# Editing a minibinder against a Companilactobacillus peptidoglycan-binding protein

The target was a peptidoglycan-binding protein from Companilactobacillus, possibly a single domain of it.

Target sequence: MGNVGYDLYNGVEGVKVYLVRRYFGYSNAHTIYDSSVAASVRSFQARRGLPATGVVNLATWENMGFSESSWYDIDSYVAPLETNQTSTRSDHIEAMINQAYKYLGQTWISGAASSPQYGVDCSGLVTQALYASGINPAPVSAIQHAQVGNEWNSRMLWSDGRMPKVDFNNRQRGDLIFYTDPSTGLIWHVGILLNRDTMIESWPYAVQVHSIYSGRGNIAGVKRVFA

The binder was an 88-residue minibinder.

Starting design: LAYEKFLIEEDPEMLMPVKHFTKDFTGEQRAIFDSLMEEALRLGPEYGEEMLEKMRAFAREHGVDVKKAEHVIRNFIRVLRRAELRAQ

Modelled complex:
Amino acid sequence: MGNVGYDLYNGVEGVKVYLVRRYFGYSNAHTIYDSSVAASVRSFQARRGLPATGVVNLATWENMGFSESSWYDIDSYVAPLETNQTSTRSDHIEAMINQAYKYLGQTWISGAASSPQYGVDCSGLVTQALYASGINPAPVSAIQHAQVGNEWNSRMLWSDGRMPKVDFNNRQRGDLIFYTDPSTGLIWHVGILLNRDTMIESWPYAVQVHSIYSGRGNIAGVKRVFA
Amino acid sequence: LAYEKFLIEEDPEMLMPVKHFTKDFTGEQRAIFDSLMEEALRLGPEYGEEMLEKMRAFAREHGVDVKKAEHVIRNFIRVLRRAELRAQ
């Protein structure tokens, strides 16, 4: 039985793709699943008596000697750093927002903090944007972020003491905005402020630019990433 | 409902695509949808392809958006799989 949303195919990238490329002896210059990888996978599948689809599914993954548990991590993509030692506060904010825009139109995917070719949930978008700006928001290493159990969701981002909550009236471009579900009181959504009134967010069904007042629940407040 | 409580525990963000998809459902449509979600929860993620096809069939039969139906059930199955793996 197939595992919807986990298969590796042409155009995806990340740590799982890197491992498949290394398996076939491809260079590590990039982590993109390209037509050459797809051809190698088809040949491998044929040699192992698997359907020769050119798509890495769980059976193919395990036949390469990788564990079932590593299969279910959402693609371990980590956005390339876009800042350096000379970057200003404004440069960091713009790097974060520039990375988020690479996802524009990409599908909302539960639990995802993946590449622009796959998609992200609300906190996955923030996580990838922060990577590009030089911040790892979670207590695990960036390369391990996609392992099951290492999810750094909107509730964890909200409660983390390392990013200060700031007065909502002082909100600005680059702040993270958080929402609660009115029916439960739980934090269920986070976006990145583009200005005082709009955000970029991953919200069903895709990453989009929206008003902060467009029905995301109750505003819980804002947190400042770059003081 | 058991699937709603499950989502509150495992992924409260998933409640929003459910609400968005079902906002204009009749009582009959909502009952069928809820029953499919309860069945998916009971069967577990290994039955994900079967539940995807059942959700598609529901959407076609009732004239609701098939792409949104697929989106909801695919993401629910992902939450089920993550929960199963955490329990190991």

The site on the target consisted mostly of loops, with aromatic surface from Trp108, Trp188, Trp203 and Tyr205, and polar groups from Ser110, Glu151, Ser154 and Asp181. The binder met it mainly through helices 2 and 5. All structures and binding outcomes here were computed, and none was measured.

## Mutant 1: Asn75Asp

Logged aspartate in place of Asn75. Predicted affinity for the target fell sharply from that of the starting design.

Asn75, in binder helix 5, had rested against the target's Trp108 and Ser110 and hydrogen-bonded to the Ser110 backbone. The mutant could not be placed with confidence. Aspartate has nearly the same shape, so the likely cause was its charge or the loss of the amide as a hydrogen-bond donor.

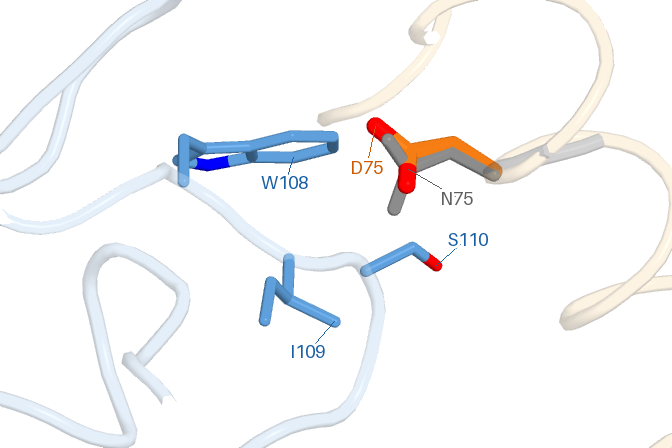
Asn75Asp overlaid on the earlier pose, with the old side chain gray, the new one orange, and the target's Trp108, Ile109 and Ser110 blue. The close-ups each come from a single predicted structure, whose polar contacts are dashed; some don't hold up in repeat predictions, and the text doesn't count them.

## Mutant 2: Met14Ile, Leu15Val, Lys19Arg, Arg86Leu

With isoleucine in place of Met14, valine in place of Leu15, arginine in place of Lys19 and leucine in place of Arg86, predicted binding got much worse.

In helix 2, Ile14 still met the target's Trp108, and Arg19 preserved the links to its Asp181 and Ser183. The shorter Val15, however, only grazed target Trp188. In helix 5, Leu86 traded a salt bridge with target Glu151 for contact with Val148. Binder Arg82 also lost its bond to the target's Ser110 backbone. Any of these losses may have contributed.

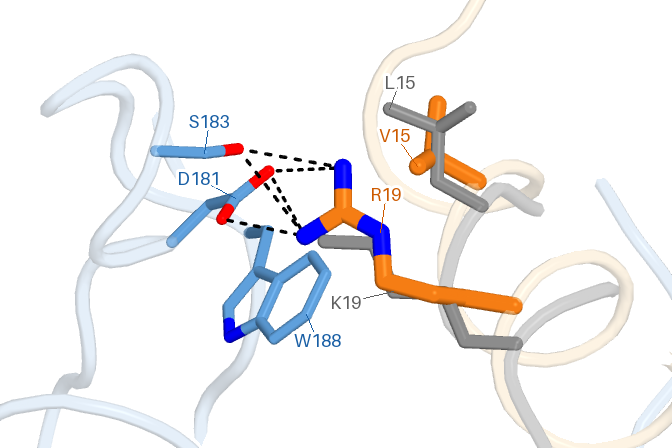
Lys19Arg and Leu15Val beside target Asp181, Ser183 and Trp188.

## Mutant 3: Met16Asn, Phe21Asp, Glu49Ala, Arg81Glu

This mutant carried asparagine in place of Met16, aspartate in place of Phe21, alanine in place of Glu49 and glutamate in place of Arg81. It was expected to bind far more weakly than the starting design.

No reliable pose emerged. Met16 had covered the target's Trp188 and Trp203, a surface that probably suited a polar amide poorly. Phe21 had brushed target Tyr205, Glu49 had touched the target's N-terminus, and Arg81 had lain against its Tyr72, so the blame could not be assigned.

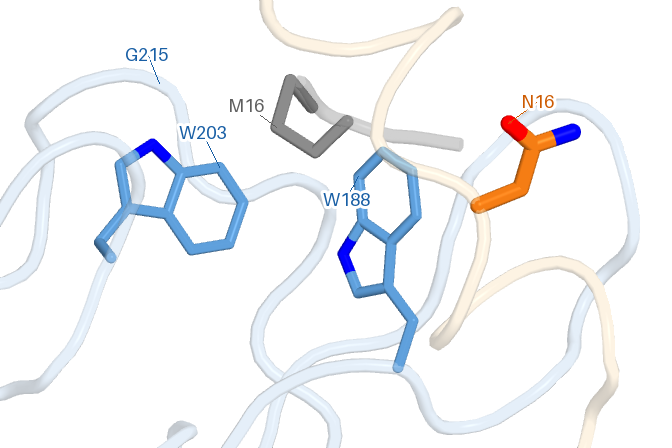
Met16Asn overlaid on the earlier pose near target Trp188 and Trp203.

## Mutant 4: Lys19Asn, His71Trp, Arg78Val, Arg82Lys

Logged asparagine in place of Lys19, tryptophan in place of His71, valine in place of Arg78 and lysine in place of Arg82. Modelled affinity dropped steeply.

The binder's position became uncertain. Lys19 had paired with target Asp181, His71 had bonded to the target's Trp108 backbone, and Arg78 had lain along its Gly5, Tyr6 and Ile109. Arg82 had bridged target Ser110 and Glu151, a double role that lysine, with fewer donor groups, might struggle to fill.

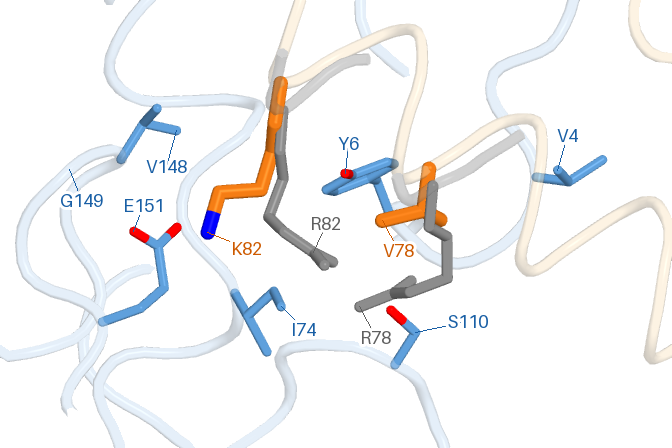
Arg82Lys and Arg78Val overlaid on the earlier pose near target Tyr6, Ser110 and Glu151.

## Mutant 5: Glu46Ile, Tyr47Leu, His71Tyr, Arg86His

When it came to isoleucine in place of Glu46, leucine in place of Tyr47, tyrosine in place of His71 and histidine in place of Arg86, computed binding became far weaker.

Loop positions 46 and 47 had no consistent target contact before or after. Tyr71 retained histidine's contacts and added target Thr107. His86 met target Val148 but gave up the Glu151 salt bridge, while binder Arg81 and Leu85 left the target's Tyr72. Together, these changes suggested a looser hold at the end of helix 5.

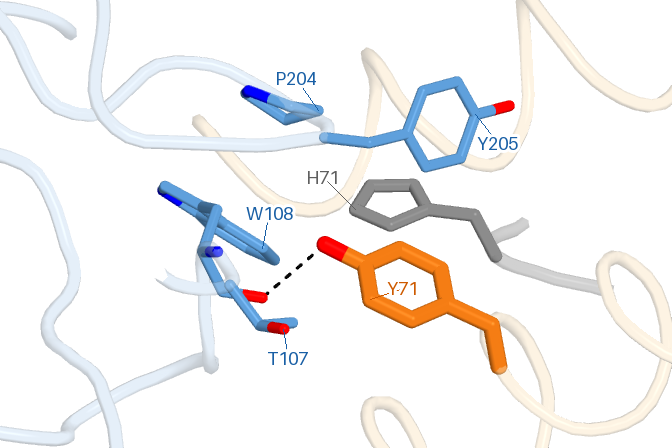
His71Tyr among target Thr107, Trp108, Pro204 and Tyr205.

## Mutant 6: Pro17Leu

With leucine in place of Pro17, one would have expected tighter binding than with the starting design.

Pro17, in helix 2, had sat against the target's Trp108 and Pro204. Leucine kept both and reached Tyr205, plausibly filling this nonpolar patch better. Binder His20 gained target Pro204, and binder Glu13 exchanged its proximity to the like-charged target Asp121 for a salt bridge with Arg155. Binder Met14 and Leu15 lost their tryptophan contacts. The edit was carried forward in the best design so far.

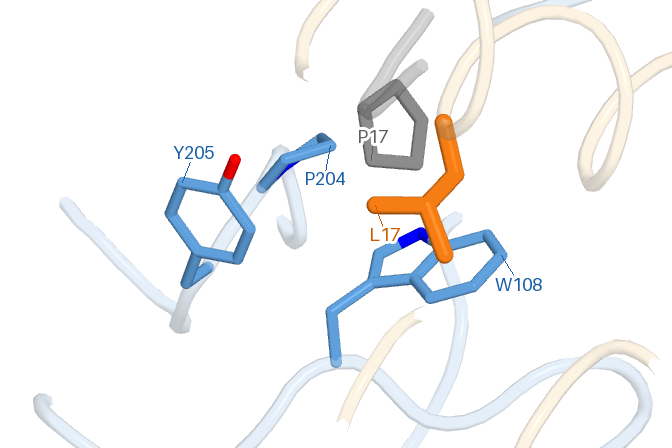
Pro17Leu beside target Trp108, Pro204 and Tyr205.

## Mutant 7: Lys68Phe

Logged phenylalanine in place of Lys68. Predicted affinity worsened relative to the best design so far.

Lys68, in helix 5, had leaned on target Tyr205. Phenylalanine touched both Tyr205 and Pro204, but binder Leu17 and His20 lost Tyr205. The rigid ring may have displaced useful packing from helix 2.

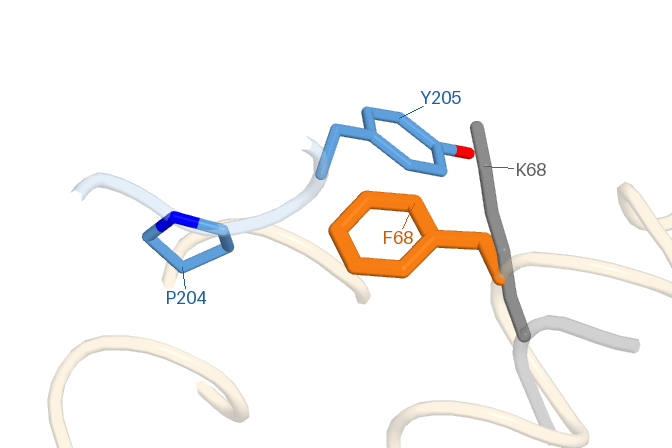
Lys68Phe next to target Pro204 and Tyr205.

## Mutant 8: Asp11Thr, Pro12Val, Lys19Ile, Arg74Ile

With threonine in place of Asp11, valine in place of Pro12, isoleucine in place of Lys19 and isoleucine in place of Arg74, modelled binding deteriorated greatly.

The mutant had no dependable pose. On the target, Asp11 had bonded to Ser110, Pro12 had met Arg155 and Leu186, Lys19 had engaged Asp181, Ser183 and Trp188, and Arg74 had touched Val4. Aspartate followed by proline often starts a helix, so helix 2 itself may have suffered.

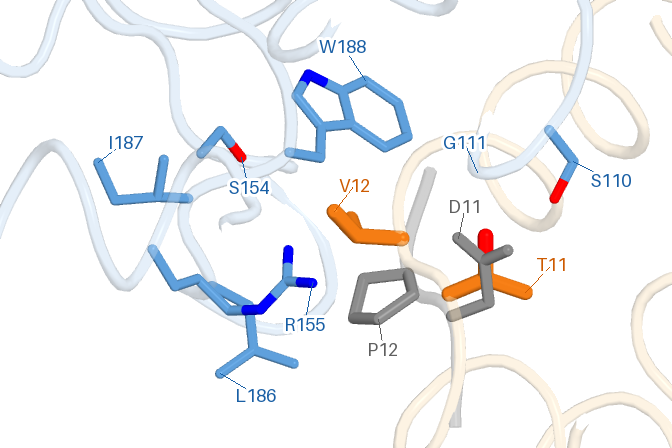
Pro12Val and Asp11Thr overlaid on the earlier pose near target Ser110, Arg155 and Leu186.

## Mutant 9: Glu13Arg, Lys19Arg, Phe21Thr, Leu85Glu

This mutant had arginine in place of Glu13, arginine in place of Lys19, threonine in place of Phe21 and glutamate in place of Leu85. It was expected to bind much less tightly than the best design so far.

No trustworthy placement was found. Glu13 had bonded to target Ser154 and paired with Arg155, which arginine could repel. Leu85 had covered target Tyr72 and Val148, and glutamate brought negative charge to a region that included the target's Asp73. Neither explanation was tested separately.

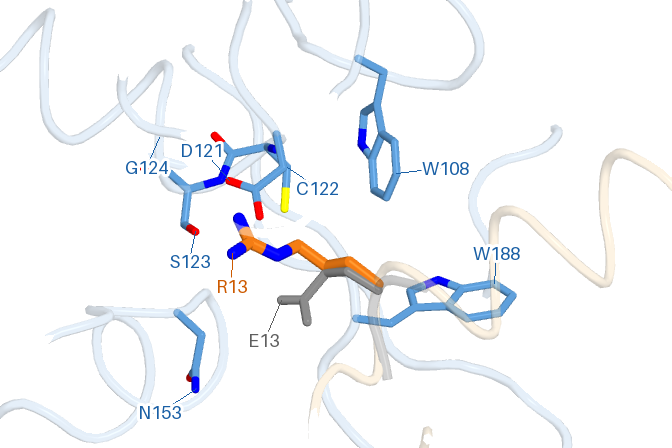
Glu13Arg overlaid on the earlier pose near target Asp121, Cys122 and Trp188.

## Mutant 10: Phe21Leu

Logged leucine in place of Phe21. Computed affinity declined.

Both side chains only skimmed target Tyr205, so direct contact did not explain the result. The pose shifted, with binder His71 gaining target Thr107 and binder Leu85 losing target Tyr72. Phenylalanine may have helped position the binder's helices.

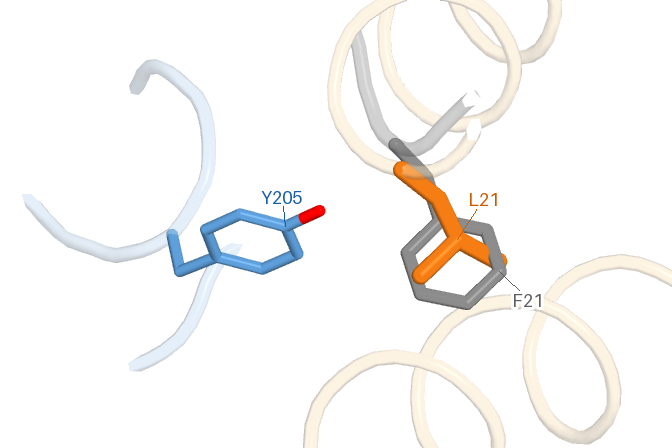
Phe21Leu near target Tyr205, with the old binder overlaid on the new pose.

## Mutant 11: His20Ser, Arg74Asn, Asn75Val, Arg82Val

As for serine in place of His20, asparagine in place of Arg74, valine in place of Asn75 and valine in place of Arg82, predicted binding got far worse.

The pose was again unresolved. His20 had covered target Pro204 and Tyr205, and Arg74 had met target Val4. Asn75 and Arg82 had both bonded to the target's Ser110 backbone, which valine side chains cannot do. Losing both bonds was a plausible contributor.

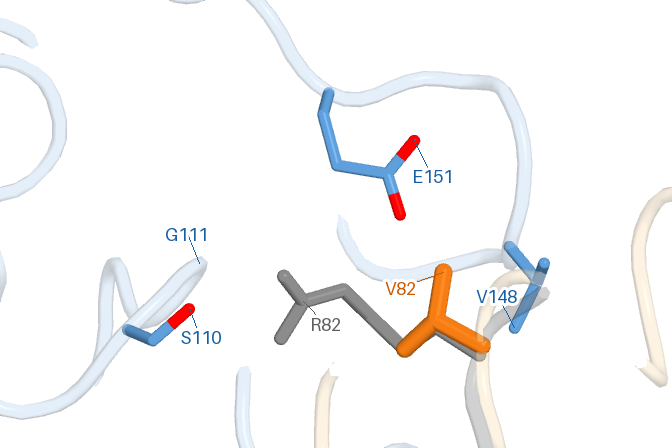
Arg82Val overlaid on the earlier pose near target Ser110, Val148 and Glu151.

## Mutant 12: Met16Pro, His20Met, Arg74Lys, Leu85Arg

This mutant combined proline in place of Met16, methionine in place of His20, lysine in place of Arg74 and arginine in place of Leu85. It was expected to bind more tightly than the best design so far.

Pro16 kept the target's Trp188, Trp203 and Pro204 but released Trp108. Met20 added target Trp203 to Pro204 and Tyr205, and Lys74 still touched target Val4. Arg85 left the target's Tyr72 but kept Val148, gaining a salt bridge with Asp73 and a bond to the Ser69 backbone.

Binder Met14 and Leu15 regained their tryptophan contacts. Binder Glu13 lost target Arg155 and again lay near Asp121, and binder Lys19 lost its bond to target Ser183. Broader nonpolar packing and the new charge pair could both have helped, though no edit was isolated. All four were carried forward alongside Leu17.

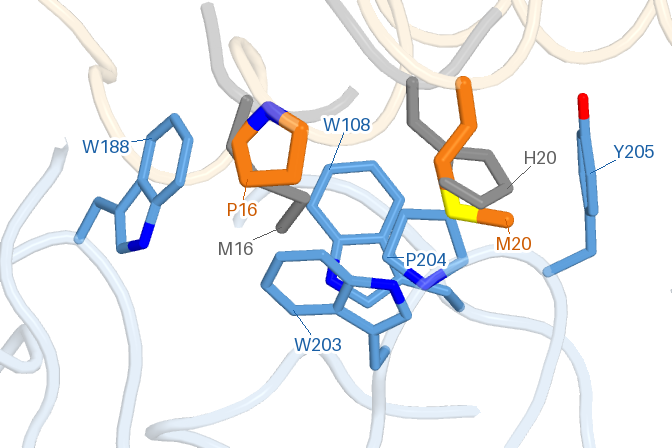
Met16Pro and His20Met among target Trp108, Trp188, Trp203, Pro204 and Tyr205.

## Mutant 13: Lys19Asp, Lys68Glu, Lys74Arg, Arg86Tyr

Logged aspartate in place of Lys19, glutamate in place of Lys68, arginine in place of Lys74 and tyrosine in place of Arg86. Predicted affinity fell far below that of the best design so far.

No convincing pose remained. Lys19 had lain on target Trp188, Lys68 on target Met1 and Tyr205, and Lys74 on target Val4. Tyrosine could not reproduce Arg86's salt bridge with target Glu151, and Asp19 may have been repelled by target Asp181.

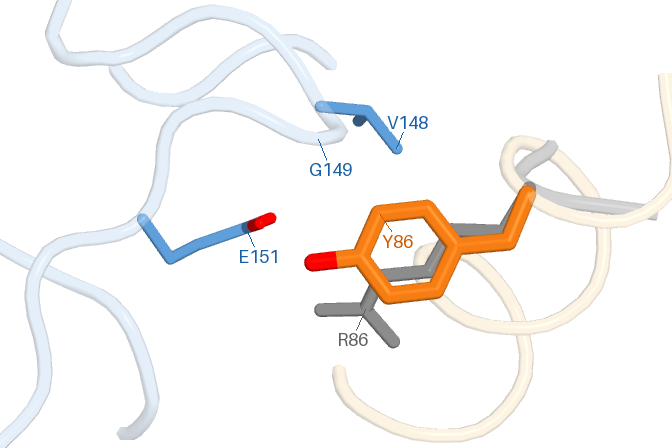
Arg86Tyr overlaid on the earlier pose near target Val148, Gly149 and Glu151.

## Mutant 14: Asn75Ala

When it came to alanine in place of Asn75, modelled binding weakened greatly.

Alanine scarcely reached target Ser110, losing both the backbone bond and the Trp108 packing. Binder Arg82 also lost a bond to target Ser110, and binder Met20 left target Tyr205. Asparagine therefore seemed to steady contacts beyond its own.

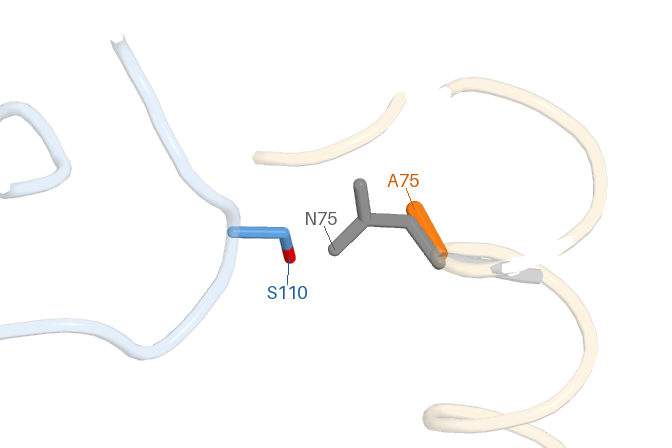
Asn75Ala near target Ser110, with the old binder overlaid on the new pose.

## Mutant 15: Glu13Thr, Phe21Tyr, Lys74Arg, Arg81Tyr

With threonine in place of Glu13, tyrosine in place of Phe21, arginine in place of Lys74 and tyrosine in place of Arg81, one would have expected much weaker binding.

The binder moved. Thr13 met target Ile143, abandoning glutamate's bonds to Ser154 and its packing against Cys122 and Trp188. The other three edited positions no longer held the target steadily, and binder Ile8, Pro12 and Leu15 also lost contacts. Which edit caused the move was unclear.

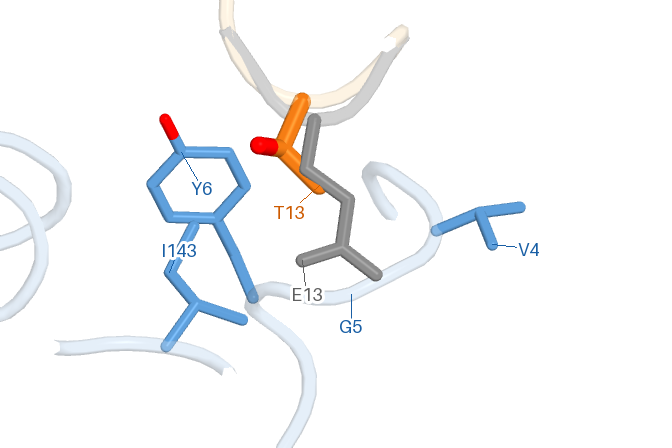
Glu13Thr with target Val4, Gly5, Tyr6 and Ile143, the old binder overlaid on the new pose.

## Mutant 16: Asn75Met

Logged methionine in place of Asn75. Computed affinity worsened.

Methionine lay against the target's Trp108, Ile109 and Ser110 but made no backbone hydrogen bond, and binder Met20 lost target Trp203. The decline was smaller than with alanine or aspartate, suggesting that uncharged bulk partly compensated for the missing amide.

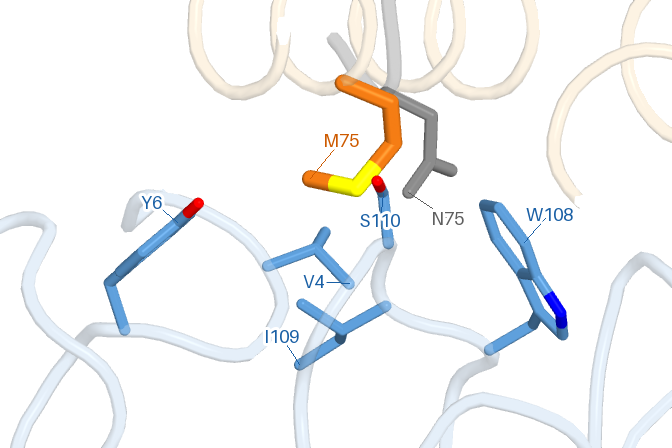
Asn75Met beside target Trp108, Ile109 and Ser110.

## Mutant 17: Glu13Gln, Leu15Phe, Lys68Gly, Arg86Asp

With glutamine in place of Glu13, phenylalanine in place of Leu15, glycine in place of Lys68 and aspartate in place of Arg86, predicted binding got much worse.

The mutant could not be positioned reliably. Glutamine removed a like charge near target Asp121, but any benefit was hidden. Phe15 may have crowded target Trp188, Gly68 had no side chain to offer target Met1 and Tyr205, and Asp86 could have repelled target Glu151.

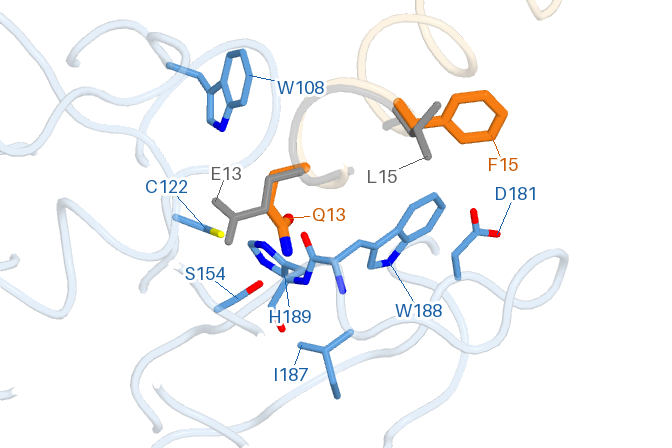
Glu13Gln and Leu15Phe overlaid on the earlier pose near target Cys122, Ser154 and Trp188.

## Mutant 18: Ile8Phe

With phenylalanine in place of Ile8, the mutant was expected to bind more weakly than the best design so far.

Ile8, in helix 1, had touched target Thr184. Phenylalanine kept that contact and added target Leu186, so the contacts did not account for the decline.

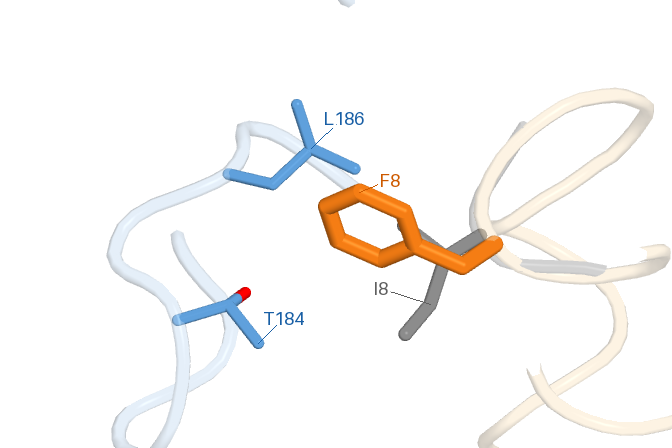
Ile8Phe beside target Thr184 and Leu186.

## The final design

Mutant 12 was the best overall, carrying Pro16, Leu17, Met20, Lys74 and Arg85. It had a confidently modelled interface and was predicted to bind far better than the starting design.

Final sequence: LAYEKFLIEEDPEMLPLVKMFTKDFTGEQRAIFDSLMEEALRLGPEYGEEMLEKMRAFAREHGVDVKKAEHVIKNFIRVLRRAERRAQ

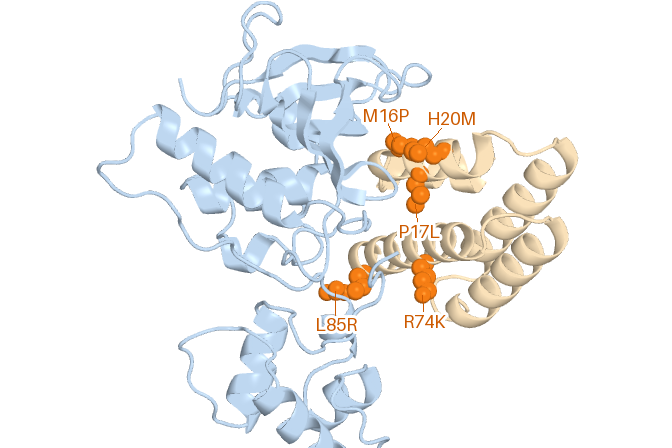
The final complex, with the target pale blue, the binder pale orange, and side chains that differ from the start as orange spheres.

## What the predictions favored at this site

The predictions favored nonpolar side chains on binder helix 2, facing the target's Trp108, Trp188, Trp203, Pro204 and Tyr205. Leucine at position 17 was supported by a single edit, while Pro16 and Met20 were supported only within a group.

On helix 5, they favored a neutral amide at position 75, bonded to the target's Ser110 backbone. Binder His71, Arg78 and Arg82 also bonded to backbone in the target's Trp108 to Ser110 loop, and binder Arg85 and Arg86 paired with target Asp73 and Glu151. On helix 2, Glu13 held target Ser154. The case for these other polar residues rested on contacts and combined edits.

The predictions argued against replacing Asn75, swapping Phe21 for leucine, or putting phenylalanine at position 8 or 68, where extra contact came with weaker modelled binding. More tentatively, they disfavored acidic side chains facing the target's Asp73, Glu151 and Asp181.